The target was a bacterial protein containing the N-terminal domain of the type II secretion protein GspE, and the sequence used may represent only one domain.

Target sequence: MTIRRILKSQLGELLIEQGLVDQSQLDNALKIQKEKGGLIGEILVELGYAKEEDIAQALTAQYGFPYLPLSNYEINPDIISIVPARVARQYMFVPIDKIGNNLTIVMSNPLNVQAIEDVELLSGCNVQTFVSTSSDIKRVIEKYYKDKD

Starting design, a 66-residue minibinder: GEEREKRLLKILIKYEEKNKELRDKLHSGEITPDEYWKEYKEAFKKFGKKMSIRDQIRLYAKYFHQ

A model of the two together, with the target as the first chain:
């Protein structure tokens, strides 16, 4: 039996440890995040400091989060409705299945423990997390959440 | 059934063992990050041919959900 650890490490620190970004790049991204909001991983990618697949790779390599690209998986609308579109966009995740009291999500940054706790509270479920790229998650969000908010 | 789930679990365990092997090689420096990710994605593709995404989700939730 393998016990999946829930880690509180920041994504930026992981990427520095893996040599994917340096402190100056992270500091610039954090400044933008403070001024405009948004997710640090998204900002790092937009600035060209990191590639989104490298982020998924780092999470998989360091912590063993299972990788799950979502190209052809059909999600039951009842599962989609568990999480409001605004929350899915805010935390960059999508719920994909529920089995018993276990809600399975795909998330770009599973180190965001606060987001996972918020999803557990709003859904009343235990959350199981897979990782994918932000682009993959955004495509699925747009497919299933047609509301702007 | 129980026999099908037992077979699928063996496939998942082998997949996770391969992933651990790749992580160990990466961390030891035996392979580069690019080689790691290429081999990881190849293993993932082979795993997906043996098990549907729904079965993957169900087995991870049952045996790895903590």
């Amino acid at each position: 039996m393998t016990i999946r650890r829930i880690l509180k490490s920041q994504l930026g620190e992981l990427l520095i440890e893996q040599g994917l970004v340096d402190q100056s790049q992270l500091d610039n991204a954090l400044k933008i995040q403070k001024e405009k909001g948004g997710l640090i991983g998204e900002i790092l990618v937009e600035l060209g400091y990191a590639k989104e697949e490298d982020i998924a790779q780092a999470l998989t390599a360091q912590y063993g989060f299972p990788y799950l690209p979502l190209s052809n998986y059909e999600i039951n609308p009842d599962i989609i409705s568990i999480v409001p579109a605004r929350v899915a966009r805010q935390y960059m995740f999508v719920p994909i299945d529920k089995i018993g009291n276990n809600l399975t999500i795909v998330m770009s940054n599973p180190l965001n423990v606060q987001a996972i706790e918020d999803v557990e509270l709003l859904s009343g479920c235990n959350v199981q997390t897979f990782v994918s790229t932000s682009s993959d998650i955004k495509r699925v969000i747009e497919k299933y959440y047609k509301d702007k908010d | 059934g129980e026999e099908r789930e037992k077979r699928l679990l063996k496939i998942l365990i082998k997949y996770e063992e391969k992933n651990k092997e790749l992580r160990d090689k990466l961390h030891s420096g035996e392979i580069t990050p690019d080689e790691y990710w290429k081999e990881y994605k190849e293993a993932f593709k082979k795993f997906g041919k043996k098990m549907s995404i729904r079965d993957q989700i169900r087995l991870y939730a049952k045996y790895f959900h903590q």

The site on the target comprised a helical stretch from Glu53 to Ala61, a loop from Gly64 to Tyr73, and a strand surface including Ile96, Asp97, Ile99, Thr104 and Phe130. The binder's first helix met the end of the helical stretch, its second lay along that stretch and the loop, and its third covered the loop and strands. All structures and changes in binding described here were computed, and none was measured.

The first design carried p.Asp24Glu + p.Ala61Thr. Binder Asp24, in helix 1, had no steady target contact, while binder Ala61, in helix 3, grazed target Asn102 and Gln128. Predicted binding was stronger, and this design became the current lead. Thr61 packed against Asn102 and binder Arg54 gained packing on target Asp97, whereas Glu24 stayed off the target. The larger threonine may have filled space at the edge of the site, but the two mutations were not separated here.

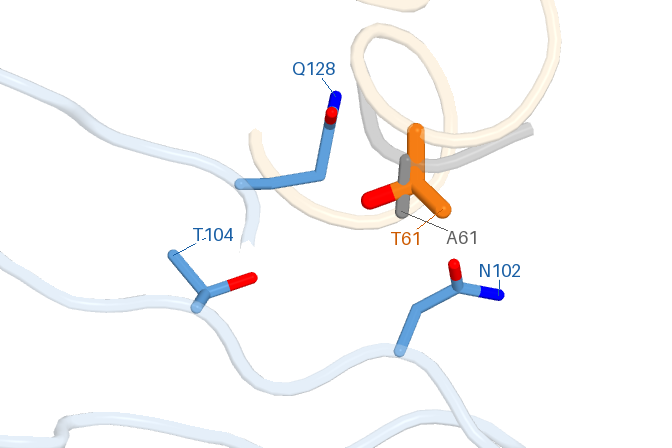
Binder p.Ala61Thr near target Asn102, Thr104 and Gln128, with the old side chain gray, the new one orange and target residues blue. In every panel, a dashed line is a polar contact in that particular model; only those that persist from model to model count as bonds in the text.

In p.His27Asn + p.Ile57Tyr, the replaced histidine had hydrogen-bonded from helix 1 to the backbone of target Ala61, and the isoleucine had packed from helix 3 on target Ile96, Asp97 and Thr104. The pair was predicted to be strongly deleterious, and no reliable binding arrangement emerged. Asparagine may have been too short to reach the backbone, or tyrosine too bulky for the strand surface.

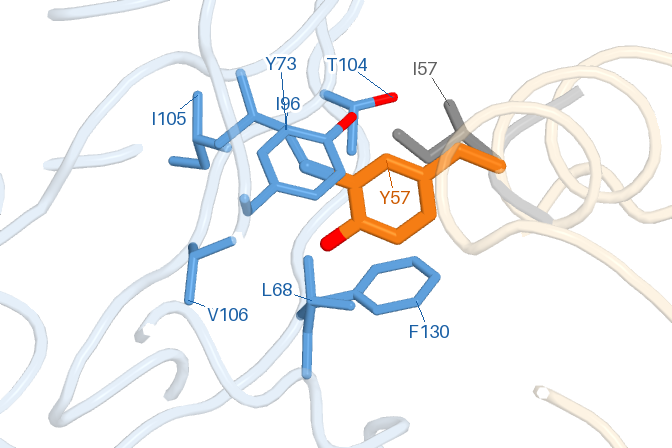
Binder p.Ile57Tyr near target Leu68, Tyr73, Ile96, Thr104 and Phe130.

The mutation p.Phe44Met replaced a helix 2 ring that rested on target Pro69. It was predicted to stabilize the complex and was carried forward. Met44 kept the Pro69 contact and also reached target Tyr67, probably because a flexible nonpolar chain could follow the loop more closely than a rigid ring.

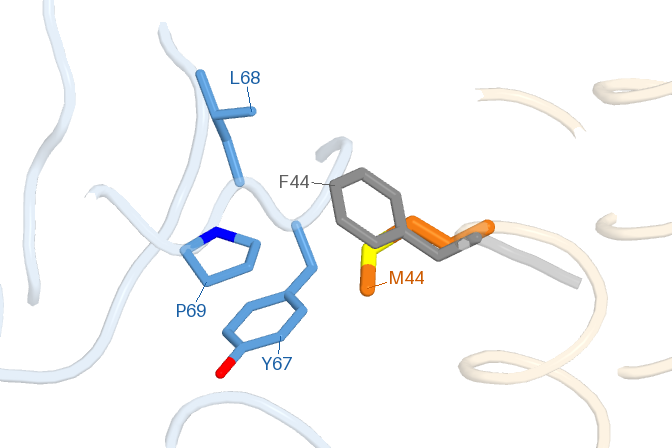
Binder p.Phe44Met beside target Tyr67, Leu68 and Pro69.

Next came the reversion p.Thr61Ala. In the current lead, Thr61 packed on target Asn102 and hydrogen-bonded to Gln128. The change was predicted to be neutral, and the threonine was retained. Alanine only brushed the nearby strands, while the backbone of binder Phe64 gained a hydrogen bond to Gln128. The threonine's contacts therefore appeared dispensable, which cast doubt on its part in the earlier gain.

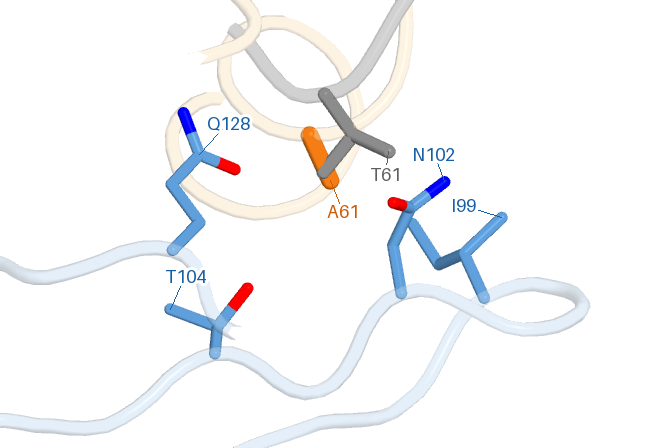
Binder p.Thr61Ala near target Ile99, Asn102, Thr104 and Gln128.

With p.Gly48Ala, a methyl group was added at a helix 2 position that did not engage the target. Predicted binding was essentially unchanged, and the mutation was not kept. Ala48 made no contact either, and alanine's greater helix propensity brought no evident benefit.

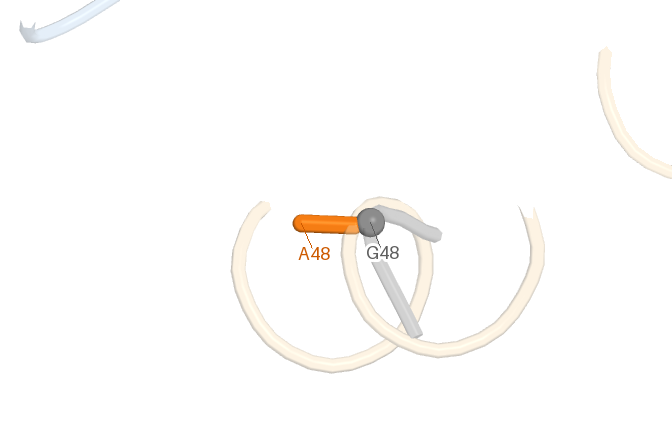
Binder p.Gly48Ala, with no target residue close enough to be drawn.

The design p.Arg23Phe + p.Tyr36Phe + p.Arg58Leu altered all three helices. Arg23 had packed on target Ala61 and Gly64, Tyr36 had packed on Gln57 and Ala61 while hydrogen-bonding to the Ala61 backbone, and Arg58 had lain against Ile99. This was a far poorer predicted binder, which could not be placed on the target with confidence. Removing the tyrosine hydroxyl and two positive charges may have cost polar interactions, though no single mutation could be blamed.

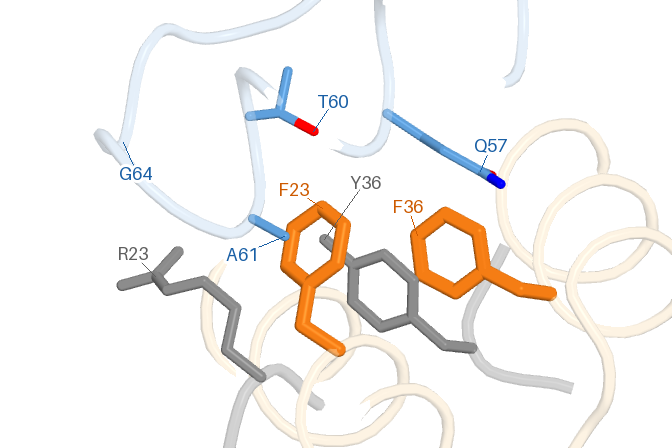
Binder p.Arg23Phe + p.Tyr36Phe near target Gln57, Thr60, Ala61 and Gly64.

All of p.Tyr36Trp + p.Glu39Leu + p.Met44Glu fell in helix 2. Tyr36 had contacted target Gln57 and Ala61, Met44 had covered Tyr67 and Pro69, and Glu39 had no steady partner on the target. Predicted binding was much weaker, and the modelled complex was too uncertain to assign contacts. Plausibly, tryptophan could not reproduce the tyrosine's fit and hydrogen bond, or glutamate placed a charge against a nonpolar patch.

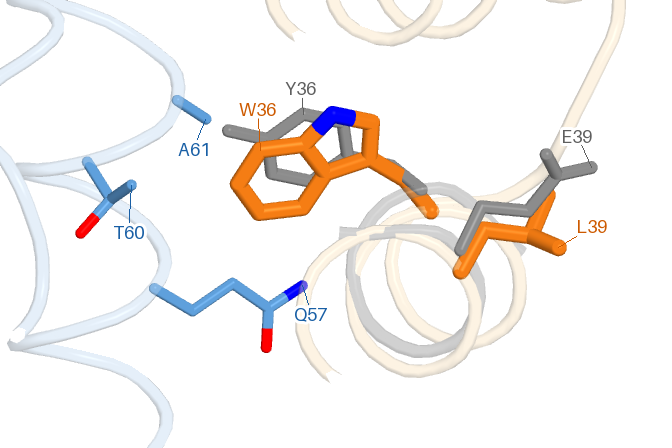
Binder p.Tyr36Trp + p.Glu39Leu with target Gln57, Thr60 and Ala61.

A charge reversal, p.Glu42Lys, affected another helix 2 residue without target contacts. It was predicted to be neutral and left the current lead in place. Lys42 also stayed clear of the target, consistent with an exposed position that accepted either charge.

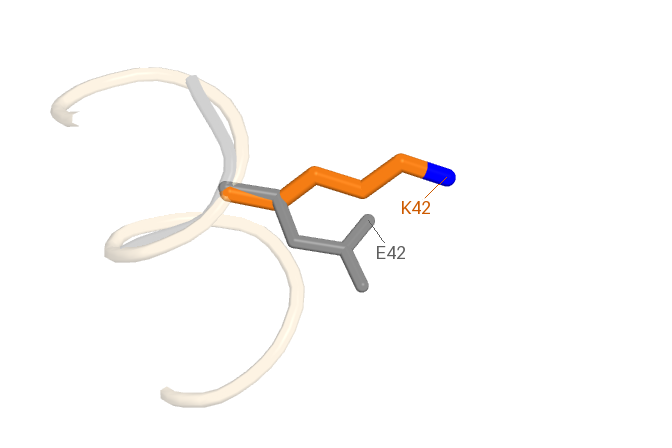
Binder p.Glu42Lys, with no target residue within drawing range.

In p.Met44Gln + p.Arg58Glu, the original residues had packed on target Tyr67 and Pro69, and on Ile99, respectively. The design was about as good a predicted binder as the current lead and did not replace it. Gln44 retained only Pro69, and Glu58 still lay on Ile99. Binder Tyr36 gained a hydrogen bond to target Thr60, while binder Trp37 shifted its packing from Glu53 to Ala56. Both new side chains had methylene groups available for packing, and the adjustments in helix 2 may have offset the lost Tyr67 contact.

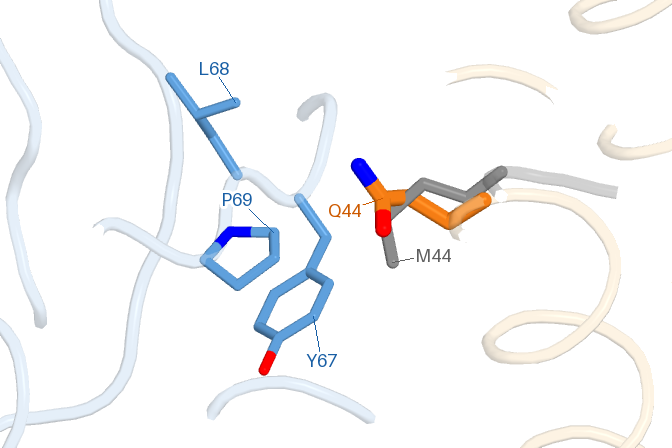
Binder p.Met44Gln beside target Tyr67, Leu68 and Pro69.

The pair p.His27Leu + p.Trp37Phe replaced the histidine bonded to the target Ala61 backbone and a helix 2 tryptophan that hydrogen-bonded to Glu53 and packed on Glu53, Gln57, Thr60 and Tyr67. It was predicted to destabilize the complex severely, and no dependable model of binding was obtained. Neither new side chain could donate a hydrogen bond, and phenylalanine offered less surface, so either mutation might have been responsible.

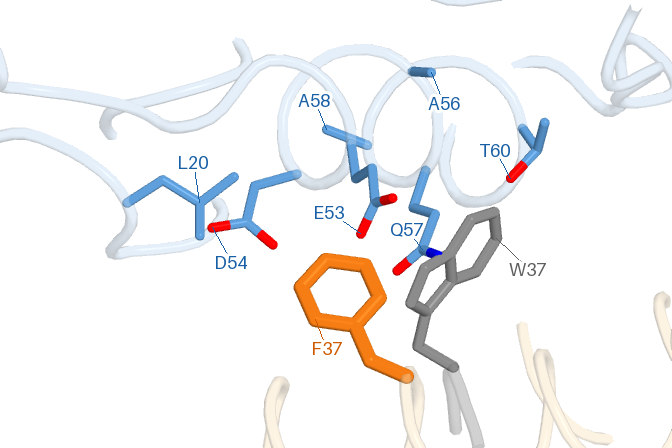
Binder p.Trp37Phe near target Glu53, Ala56, Gln57 and Thr60.

The mutation p.Arg23Lys kept the positive charge of a residue packed on target Ala61 and Gly64. Predicted binding was far weaker. Lys23 touched Ala61 but not Gly64, and binder His27 lost its hydrogen bond to the Ala61 backbone. Charge alone was evidently insufficient: arginine's reach and flat guanidinium group probably helped seat helix 1 against the end of the target helix.

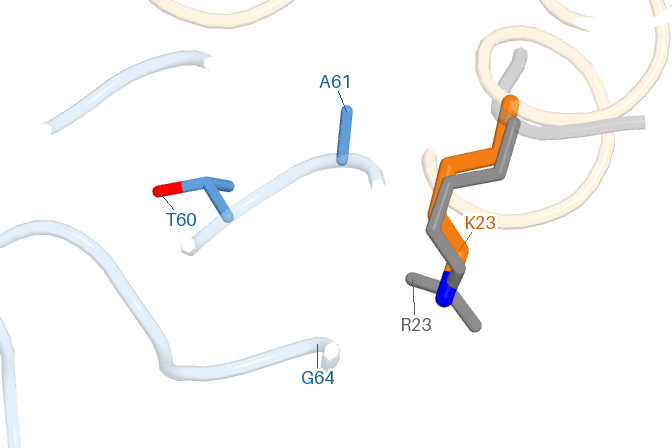
Binder p.Arg23Lys near target Thr60, Ala61 and Gly64.

For p.Met44Tyr + p.Tyr60Asp, the existing contacts were Met44 on target Tyr67 and Pro69, and Tyr60, in helix 3, on target Pro66 and Phe130. The combination was predicted to be highly deleterious. Tyr44 reached only Pro69, as phenylalanine had, and Asp60 merely grazed Gln128. Binder Ile57 also lost its packing on target Asp97, and Thr61 its backbone hydrogen bond to Gln128. Stripping the aromatic cover from Pro66 and Phe130 was a likely cause, although it was not tested alone.

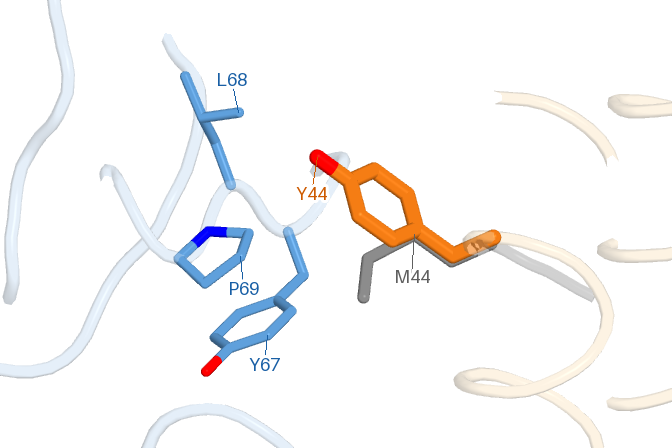
Binder p.Met44Tyr beside target Tyr67, Leu68 and Pro69.

The design p.Arg23Ile + p.Arg54Glu replaced the arginine on target Ala61 and Gly64 and a helix 3 arginine that formed a salt bridge with Asp97. It was a poorer predicted binder. Ile23 made only glancing contact, and Glu54 packed on target Tyr73. Binder Arg58 took over the Asp97 salt bridge, Ile57 exchanged Thr104 for Tyr73, and Thr61 lost its hydrogen bonds to Gln128. The substitute bridge may have softened the loss, but the contacts did not explain why this design suffered less than lysine alone at position 23.

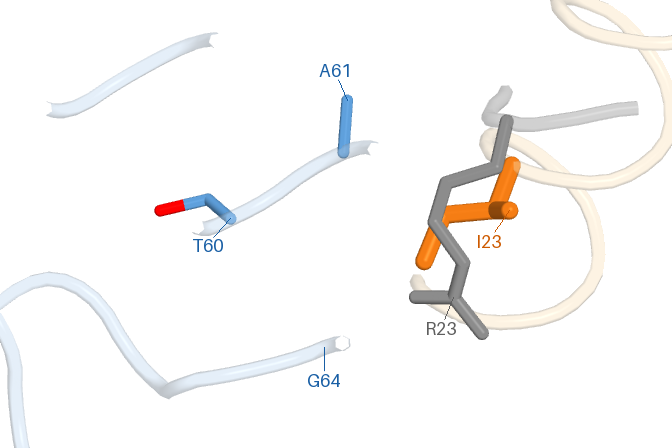
Binder p.Arg23Ile near target Thr60, Ala61 and Gly64.

In p.Pro33Ser + p.Phe47Tyr + p.Thr61Ala, Pro33 had hydrogen-bonded through its backbone to target Gln57 at the start of helix 2, Phe47 had no steady target contact, and Thr61 had engaged Asn102 and Gln128. The set was predicted to be beneficial and became the current lead. Ser33 kept the backbone bond and added a side-chain hydrogen bond to Gln57, Tyr47 remained off the target, and Ala61 made only light contact. Binder Ile57 gained packing on target Tyr73, and Arg58 a salt bridge with Asp97. Since the reversion alone had been neutral, the serine hydroxyl was a plausible contributor, but an indirect effect of Tyr47 could not be excluded.

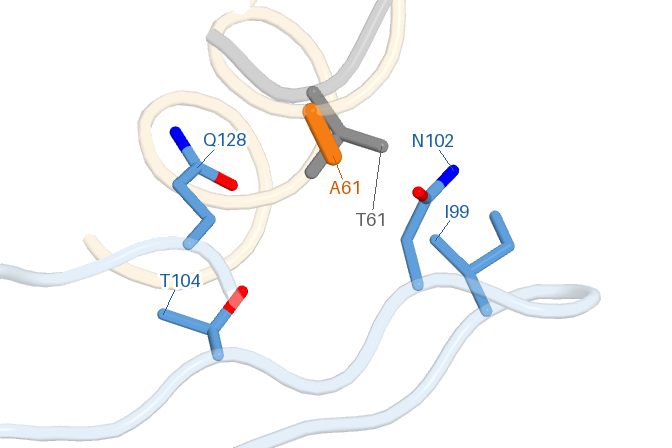
Binder p.Thr61Ala near target Ile99, Asn102, Thr104 and Gln128.

On this background p.Gly48Ala was tried again, with the glycine still away from the target. This time predicted binding was weaker, and glycine was kept. Ala48 touched no target residue, so the contacts offered no explanation; the neighbouring Tyr47 may have changed how the binder accommodated the methyl group.

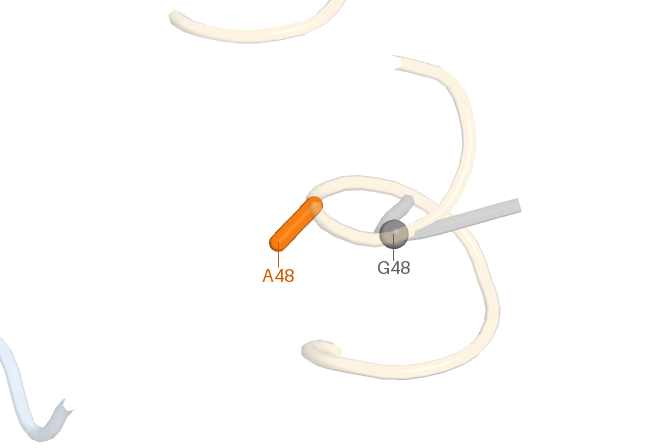
Binder p.Gly48Ala, with no target residue near enough to show.

The design p.Glu39Leu + p.Lys45Glu + p.Met51Ile changed two helix 2 residues and one in the following loop, none in steady contact with the target. It was predicted to destabilize the complex and was not adopted. The new residues also lay outside the interface, so any effect was presumably indirect, through the binder's fold or charge.

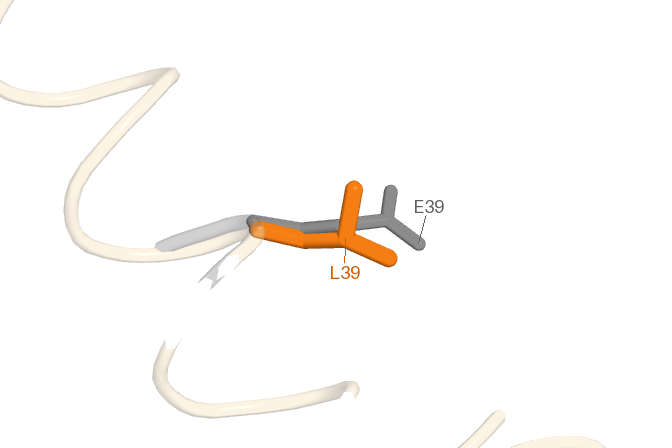
Binder p.Glu39Leu, with no target residue close enough to be drawn.

The best design overall carried p.Asp24Glu + p.Pro33Ser + p.Phe44Met + p.Phe47Tyr relative to the start, with position 61 back at alanine. It was a far better predicted binder than the starting design, and its interface was modelled with confidence.

Final sequence: GEEREKRLLKILIKYEEKNKELREKLHSGEITSDEYWKEYKEAMKKYGKKMSIRDQIRLYAKYFHQ

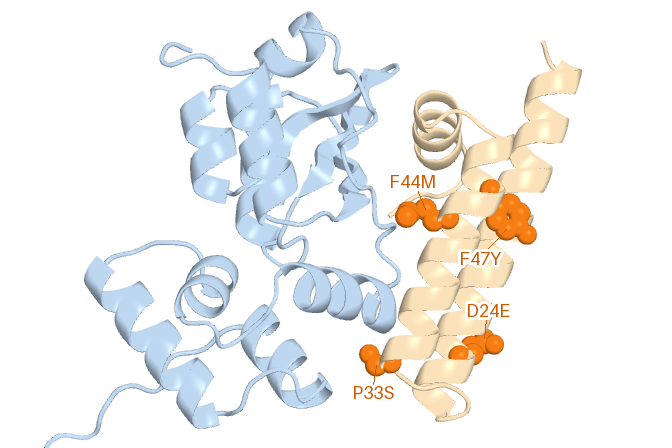
The final complex, with the target pale blue, the binder pale orange and side chains that differ from the start as orange spheres.

Along the target's helical stretch, the predictions favored binder Arg23 against Ala61 and Gly64, with His27 and Tyr36 hydrogen-bonding to the Ala61 backbone. The best design also placed Ser33 at Gln57, and Trp37 and Lys41 at Glu53. The target loop was served by Tyr40 on Tyr67, a flexible Met44 across Tyr67 and Pro69, and Ile53 on Leu68 and Tyr73. The strands were met by an aliphatic Ile57, an aromatic Tyr60 over Pro66 and Phe130, and Arg54 and Arg58 at Asp97, while position 61 accepted alanine or threonine.

The predictions argued most directly against lysine at binder position 23, and favored methionine over phenylalanine at 44. They also disfavored replacing His27, Tyr36, Trp37, Ile57 or Tyr60, although that evidence came only from combined mutations. Positions away from the target were not all free to vary, and the predictions favored leaving Gly48 in place in the best design.